# Minibinder variants against LC3C

The target is microtubule associated protein 1 light chain 3 gamma (LC3C).

Target sequence: EMPPFERSQELRPFKQRKCFATRKDEVTNIKSKFPNKLPVIIERYSKEKVLPLLPKTKFLAPPELSLCQFVTIIRIRNRMAIESNQAFYLLVNNRTLCGMSLTLAEIYAHNQDEDGFLYMTYASQEMFGA

Starting binder: SEEEAEVAQSKKYVIDFAKAHYKDKGIDSKEKIQSTIDKINAADAKKVKRLMIAAGLEDSKEHEYPIIENGFAGIKRILNQ

In silico complex, binder last:
């Protein structure tokens, strides 16, 4: 599902599209309207060659949701091949694999950005030091 | 028809989500899993849409962001109606 005509379709990272003040204001507004949700940014790993781009990158998720369930939701929403053999990893802050049984609340508490978003990156290959 | 195919596909997505939830929690009761599947398959189109939104598999029209509700707990609440 990665045709040649998607050559220049990769968007700049969210942090490069919006300045810190704007991102922080967005989180403040989100928390005012949805105090029981965690704001999460999900982006494709910059060197990913197999998985397609997500149609949306900004999600509000319940803090009690496990990473396992979150991964399942993301796979289904984007109609990725949900075949049992397709590897799919979510990395926190573009580097850390978290345990699938951890809740998003636990991940957010230790990994949220200074702007208040939790940043995740998806990839089809396990990172060997990056 | 197209409507019937869409409902069937949505049921499959909700079932996949439910199975993933049971696997994540280490719940392997065939009776419990099958009961959940049967309830999903028995749901009419309106209830299936509510299940999709509650599981976070489809957006609600009410919000500008994709909002994932309370995941499986929301599914259970709707199925027990």
């Amino acid at each position: 599902e990665m045709p040649p005509f998607e050559r220049s379709q990769e968007l700049r990272p969210f942090k490069q599209r919006k300045c810190f003040a704007t991102r922080k204001d967005e989180v403040t507004n989100i928390k005012s309207k949805f105090p029981n949700k965690l704001p999460v940014i999900i982006e494709r790993y910059s060197k990913e060659k197999v998985l397609p781009l997500l149609p949306k990158t900004k999600f509000l998720a319940p803090p009690e949701l496990s990473l396992c369930q979150f991964v399942t939701i993301i796979r289904i929403r984007n109609r990725m091949a949900i075949e049992s053999n397709q590897a799919f990893y979510l990395l926190v802050n573009n580097r850390t694999l978290c345990g699938m049984s951890l809740t998003l609340a636990e991940i957010y508490a230790h990994n949220q950005d200074e702007d208040g978003f939790l940043y995740m990156t998806y990839a089809s290959q396990e990172m060997f030091g990056a | 028809s197209e409507e019937e195919a869409e409902v069937a596909q949505s049921k499959k997505y909700v079932i996949d989500f439910a199975k993933a939830h049971y696997k994540d929690k280490g719940i392997d009761s065939k009776e419990k899993i099958q009961s959940t599947i049967d309830k999903i398959n028995a749901a009419d189109a309106k209830k299936v849409k509510r299940l999709m939104i509650a599981a976070g598999l489809e957006d609600s029209k009410e919000h500008e962001y994709p909002i994932i509700e309370n995941g499986f707990a929301g599914i259970k609440r709707i199925l027990n109606q």

The structures and all effects on binding described here come from computational prediction, and none has been measured.

1. F17S ranks lower than the starting design, our first baseline. F17, on the binder's first helix, lies against T72 and I73 of a target helix, whereas serine only grazes T72 and I76. Binder Y13 picks up target R79, but that probably cannot make up for the nonpolar surface the ring covered.

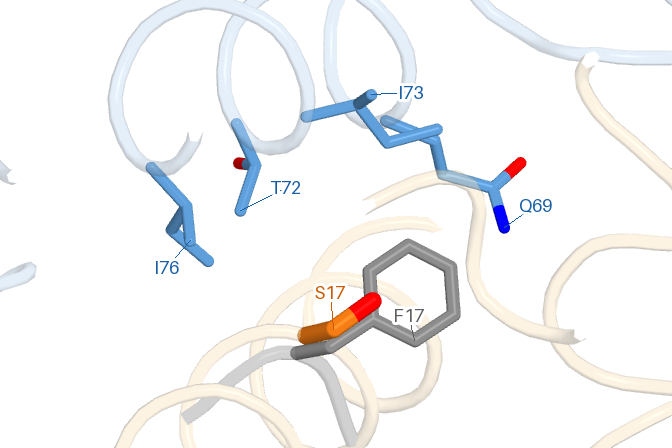
F17S near target Q69, T72, I73 and I76, with the old side chain gray, the new one orange and target residues blue. Each close-up shows one of several predicted models, with close polar atoms joined by dashes; the discussion ignores those that don't recur across predictions.

2. P66E comes out behind in the prediction. This binder loop proline rests on target K56 and F59 and makes a backbone hydrogen bond with L60. Glutamate keeps all that, adding a backbone bond to K58 and a salt bridge to R77. However, binder D59 loses its salt bridge to target K56, and binder E64 comes near the like-charged target E26. Those changes, or the loss of proline's rigidity, may outweigh the gains.

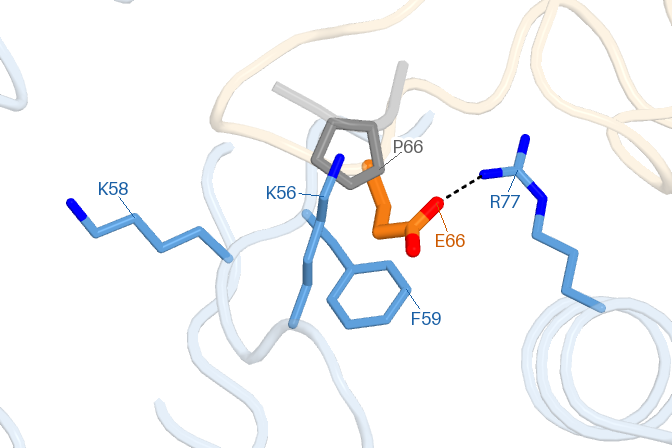
P66E with target K56, K58, F59 and R77.

3. With Y13L, predicted affinity is lower. Tyrosine and leucine both pack from the binder's first helix onto target I76, so the contacts offer no clear explanation. The broader aromatic ring may simply cover this spot better.

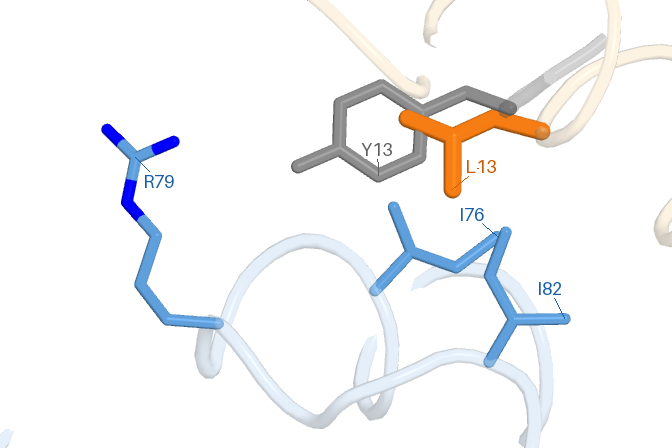
Y13L beside target I76, R79 and I82.

4. Y65F ranks level with the baseline and is not kept. In the binder loop, Y65 touches target I30, K58 and L60, while phenylalanine retains only L60. Apparently neither the hydroxyl nor the extra packing contributes much here.

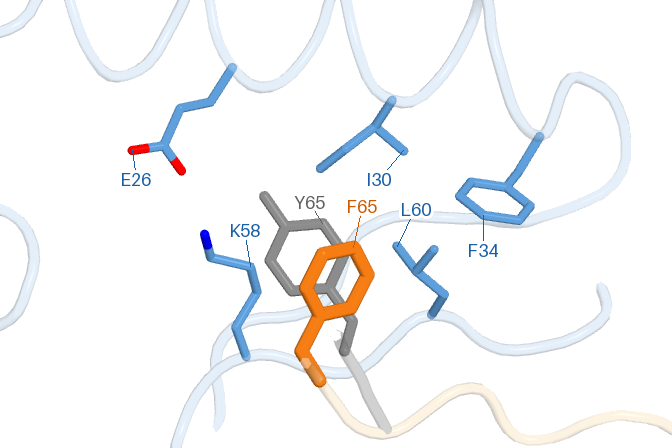
Y65F among target E26, I30, F34, K58 and L60.

5. D59G with I68A is expected to reduce affinity. Binder D59 forms salt bridges with target K56 and R77, which glycine cannot do. Binder I68 sits among target A61, P62, F70 and I73, its backbone bonded to K37 and L60, while alanine keeps only a contact with P62. The loop loses both charge pairing and a hydrophobic anchor, and either could account for the result.

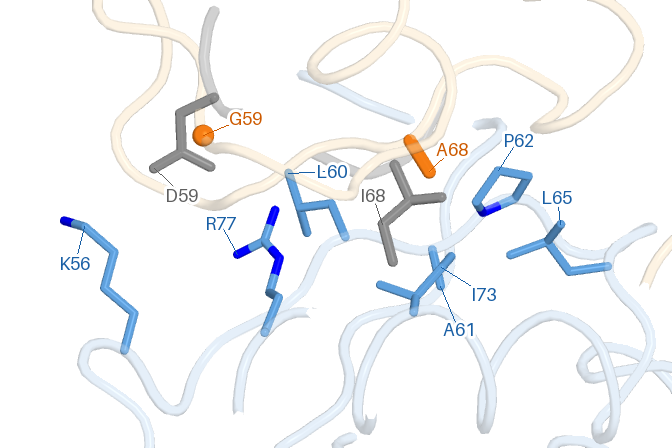
I68A and D59G with target K56, L60, A61, P62, L65, I73 and R77.

6. L57I together with I67D ranks far lower, and the binder can no longer be placed reliably. In the baseline, its loop residue L57 leans on target I73 and I76, and its I67 covers target F34 and L60. A carboxylate on that greasy patch is the likelier culprit, although branching close to the backbone at 57 could also hurt.

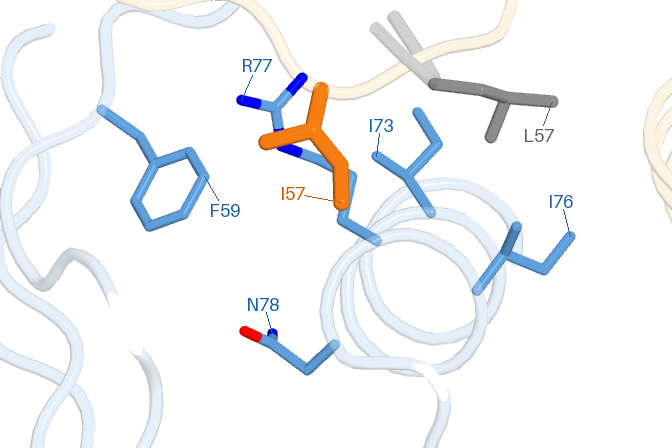
L57I laid onto the earlier design's pose, with target F59, I73, I76, R77 and N78.

7. H21K plus E69I falls far behind in the prediction. Binder H21, in the first helix, hardly reaches target Q69, whereas lysine packs and hydrogen bonds there. Binder loop residue E69 only brushes target K37 and P62, while isoleucine settles among F59, A61, P62, F70 and I73 and makes backbone bonds with K37 and L60. The pose also shifts, taking binder D24 off target C68 and binder Y65 off target I30 and L60. The new contacts look favorable, and this pair alone cannot tell us which edit is costly.

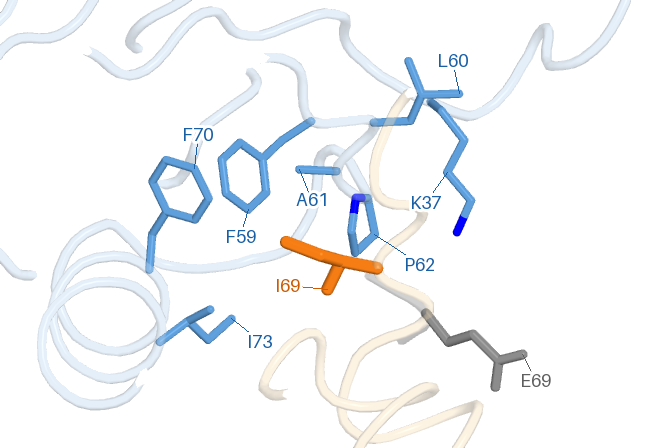
E69I with target K37, F59, L60, A61, P62, F70 and I73.

8. Predicted affinity is lower for D24N with I67W. On the binder helix, asparagine keeps the contact D24 has with target C68 and adds a hydrogen bond to S66. In the loop, tryptophan covers target F34 and L60 as I67 does and extends to K37, while binder Y65 gains a hydrogen bond to target E26. These gains do not explain the drop; the bulky indole may fit awkwardly, but it is not tested alone.

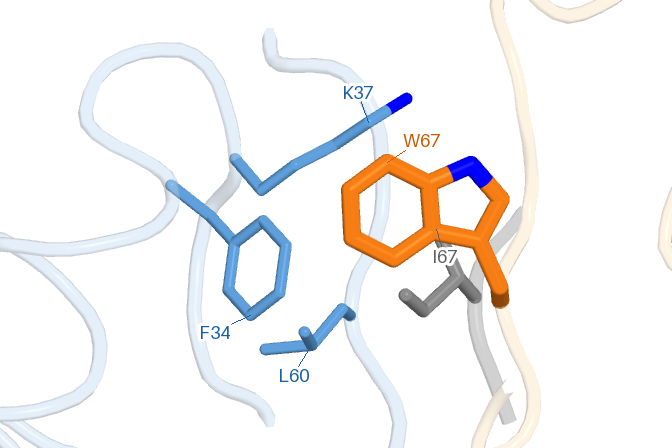
I67W against target F34, K37 and L60.

9. Y13R ranks below the baseline. Arginine still packs on target I76, as the tyrosine does, but brings a positive charge close to target R79. That repulsion plausibly offsets the new bonds from binder E64 to target K56 and K58. Since neutral leucine also falls short here, losing the ring may matter too.

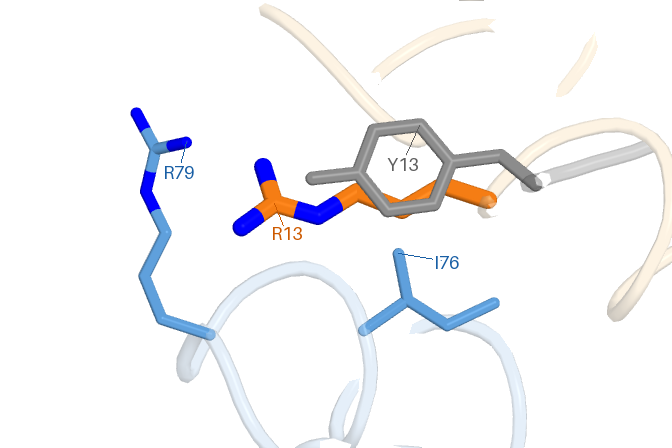
Y13R next to target I76 and R79.

10. E69I on its own comes out ahead in the prediction and becomes the baseline. Where glutamate skims target K37 and P62, isoleucine packs on F59, P62, F70 and I73, with backbone bonds to K37 and L60. The loop effectively slides by one residue: binder I69 takes the pocket I68 held, and I68 moves to target F34 and L60. Binder Y65 leaves target I30 and L60 and gains K56, while binder Y13 and L57 both reach target R79. This register probably suits the target better, and the result implicates H21K, alone or in combination, in variant 7.

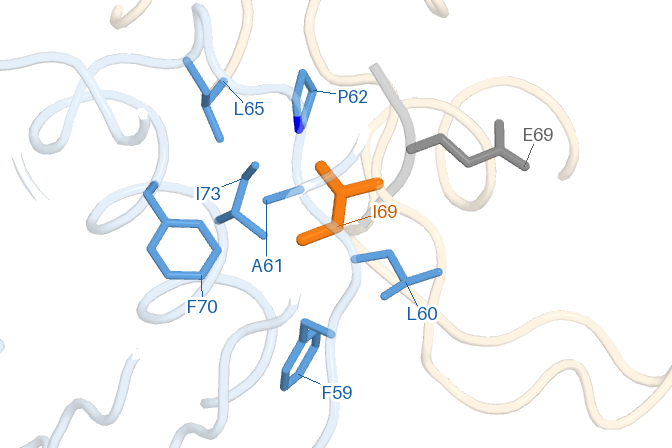
E69I, with the old binder laid onto the new pose, and target F59, L60, A61, P62, L65, F70 and I73.

11. Y65D with I68M is expected to enhance affinity, and both edits join E69I in the baseline. In the shifted loop, binder Y65 lies against target K56 and K58 and hydrogen bonds to the K58 backbone. Aspartate instead packs on K58 and forms a salt bridge with it, a natural match for this basic stretch. Methionine keeps the contacts of binder I68 with target F34 and L60, and its longer, flexible chain also reaches K37. Either edit or both could supply the gain.

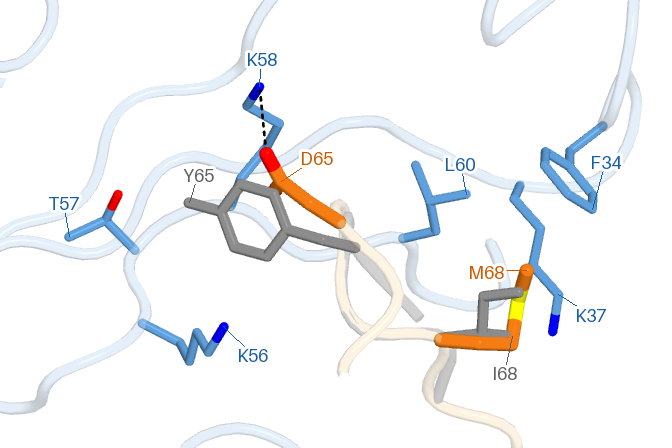
I68M and Y65D with target F34, K37, K56, T57, K58 and L60.

12. The pair F17M and E58D ranks lower. Methionine preserves the packing of binder F17 on target T72 and I73 and adds I76. Binder E58 has little contact with target R77 and R79, while aspartate at this loop position makes a backbone hydrogen bond to R77. Elsewhere, binder D65 loses its salt bridge to target K58, and binder Y13 and P66 leave target R79 and F59, respectively. Those losses may explain the result, though a preference for a ring at 17 would also fit variant 1.

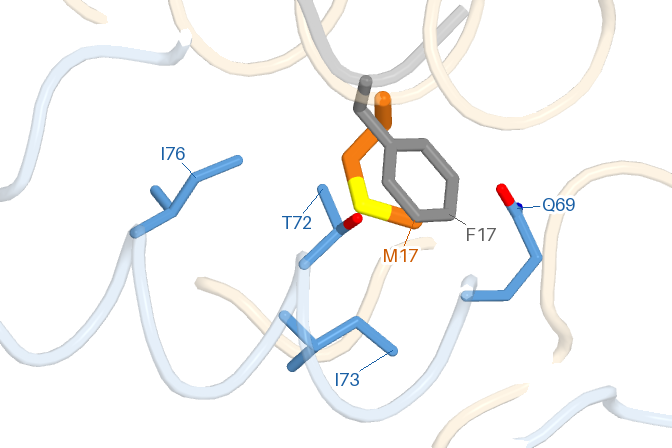
F17M with target Q69, T72, I73 and I76.

13. D65Y with I69E gives a far lower predicted affinity. These reversions leave only M68 changed from the start. Binder Y65 returns to target I30, K58 and L60, giving up the aspartate's salt bridge, and binder E69 sits outside the pocket isoleucine filled, just touching target K37 and P62. Binder P66 resumes its backbone bond with target L60, suggesting that the loop slips back to its old register. M68 by itself evidently cannot sustain the improvement.

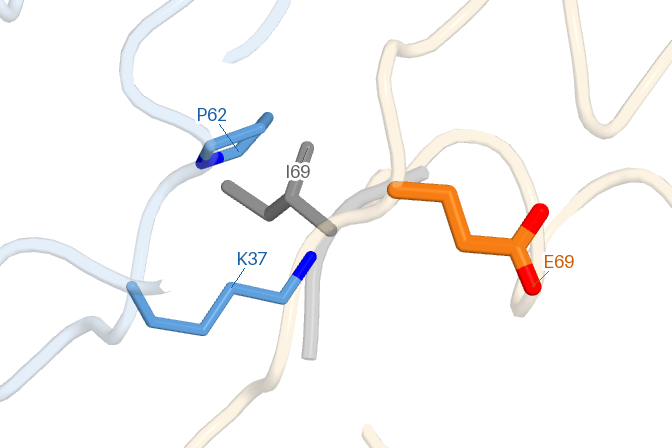
I69E, with the old binder laid onto the new pose, beside target K37 and P62.

14. L57E combined with I69L lands far behind in the prediction, with no trustworthy placement of the binder. In the baseline, binder L57 covers target I73 and I76 and bonds through its backbone to R79, while binder I69 occupies the pocket by target F59 and F70. Putting a charge on the hydrophobic helix face seems the harsher change, but leucine's shape may also misfit the pocket.

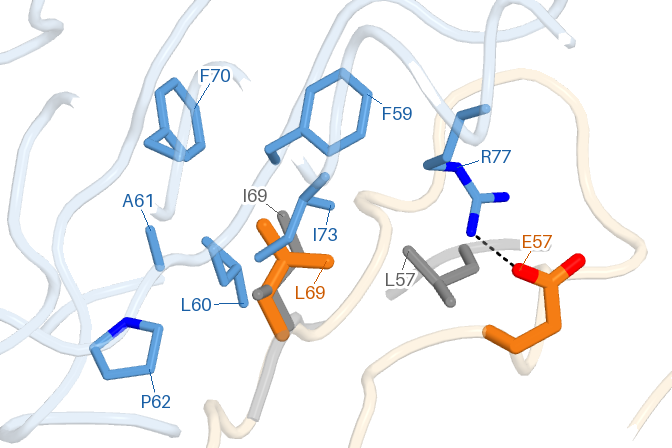
I69L and L57E with target F59, L60, A61, P62, F70, I73 and R77.

15. I69V leaves predicted affinity essentially unchanged, and the baseline keeps isoleucine. Valine retains the backbone bonds to target K37 and L60 and packs on A61 and P62, but falls short of F59, F70 and I73. Binder F17 gains a contact with target Q69. A branched nonpolar residue that holds the backbone in place may matter more here than filling the whole pocket.

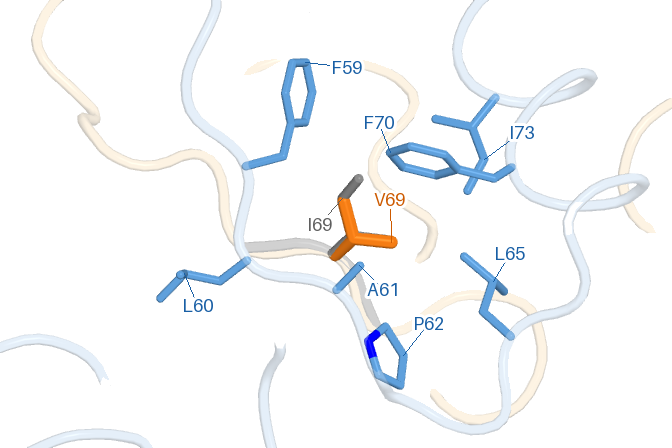
I69V among target F59, L60, A61, P62, L65, F70 and I73.

16. N70Q is expected to reduce affinity. Binder N70, next to the loop's pocket residue, hydrogen bonds to target K37, whereas glutamine makes only glancing contact with K37 and P62. The extra methylene probably spoils the geometry. Farther off, binder K12 loses its salt bridge to target E83 and binder Y13 leaves target R79, which may add to the cost.

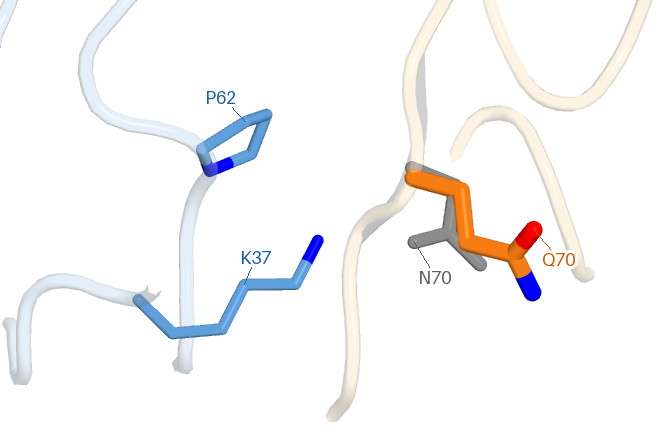
N70Q near target K37 and P62.

17. D24S with D65Y ranks lower. Binder D24 now both hydrogen bonds to target S66 and packs on C68, and the shorter serine keeps only the hydrogen bond. Tyrosine at binder 65 lies against target K56 and K58 but cannot replace the aspartate's salt bridge. Binder K12 and Y13 again lose target E83 and R79. The result fits a preference for an acid at 65, although D24S may share the responsibility.

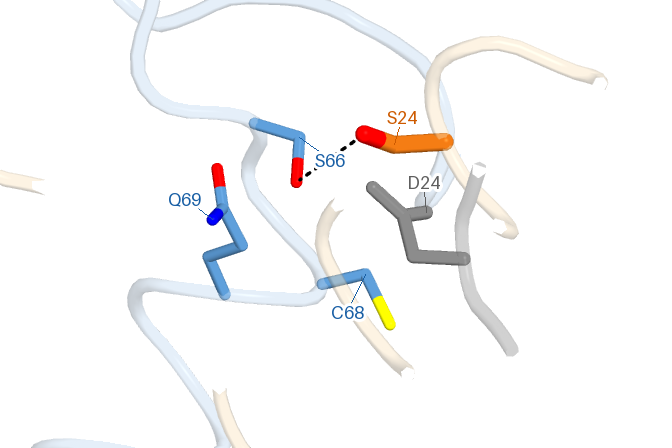
D24S with target S66, C68 and Q69.

The best design is variant 11, carrying Y65D, I68M and E69I. It ranks far above the start, and its interface is predicted with confidence.

Final binder: SEEEAEVAQSKKYVIDFAKAHYKDKGIDSKEKIQSTIDKINAADAKKVKRLMIAAGLEDSKEHEDPIMINGFAGIKRILNQ

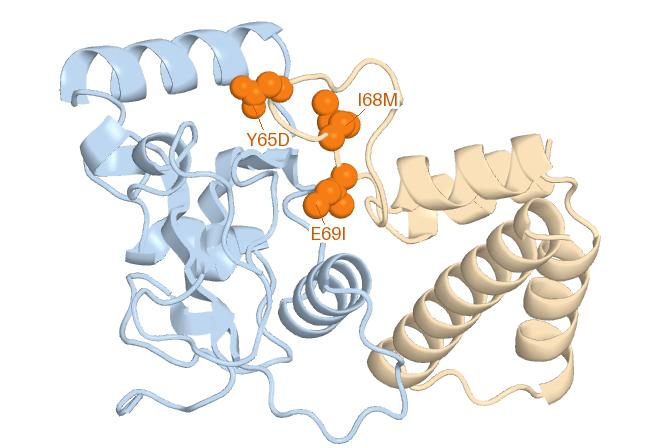
The final complex, with the target pale blue, the binder pale orange and side chains that differ from the start as orange spheres.

The predictions favor a binder loop running along the target's K58–A61 strand, held by backbone hydrogen bonds from binder positions 67 and 69. They favor isoleucine or valine at 69, facing the pocket by target P62, and asparagine at 70 to bond with target K37. Methionine at 68, over target F34 and L60, and aspartate at 65, against target K58, are favored as a pair.

Against the target helix bearing T72, I73 and I76, the predictions favor hydrophobic cover from binder Y13, F17 and L57. The best design also keeps binder P66, D24 by target S66 and C68, and D59 paired with target R77. The support for L57, D24 and D59 comes only from paired edits.

The predictions argue against serine at binder 17, leucine or arginine at 13, glutamate at 66 or 69, and glutamine at 70. Lysine at 21 and acids at 57 or 67 are also suspect, though each is seen only alongside another edit. Charge appears useful where it meets the target's basic side chains without disturbing the loop, and costly on the hydrophobic patches between them.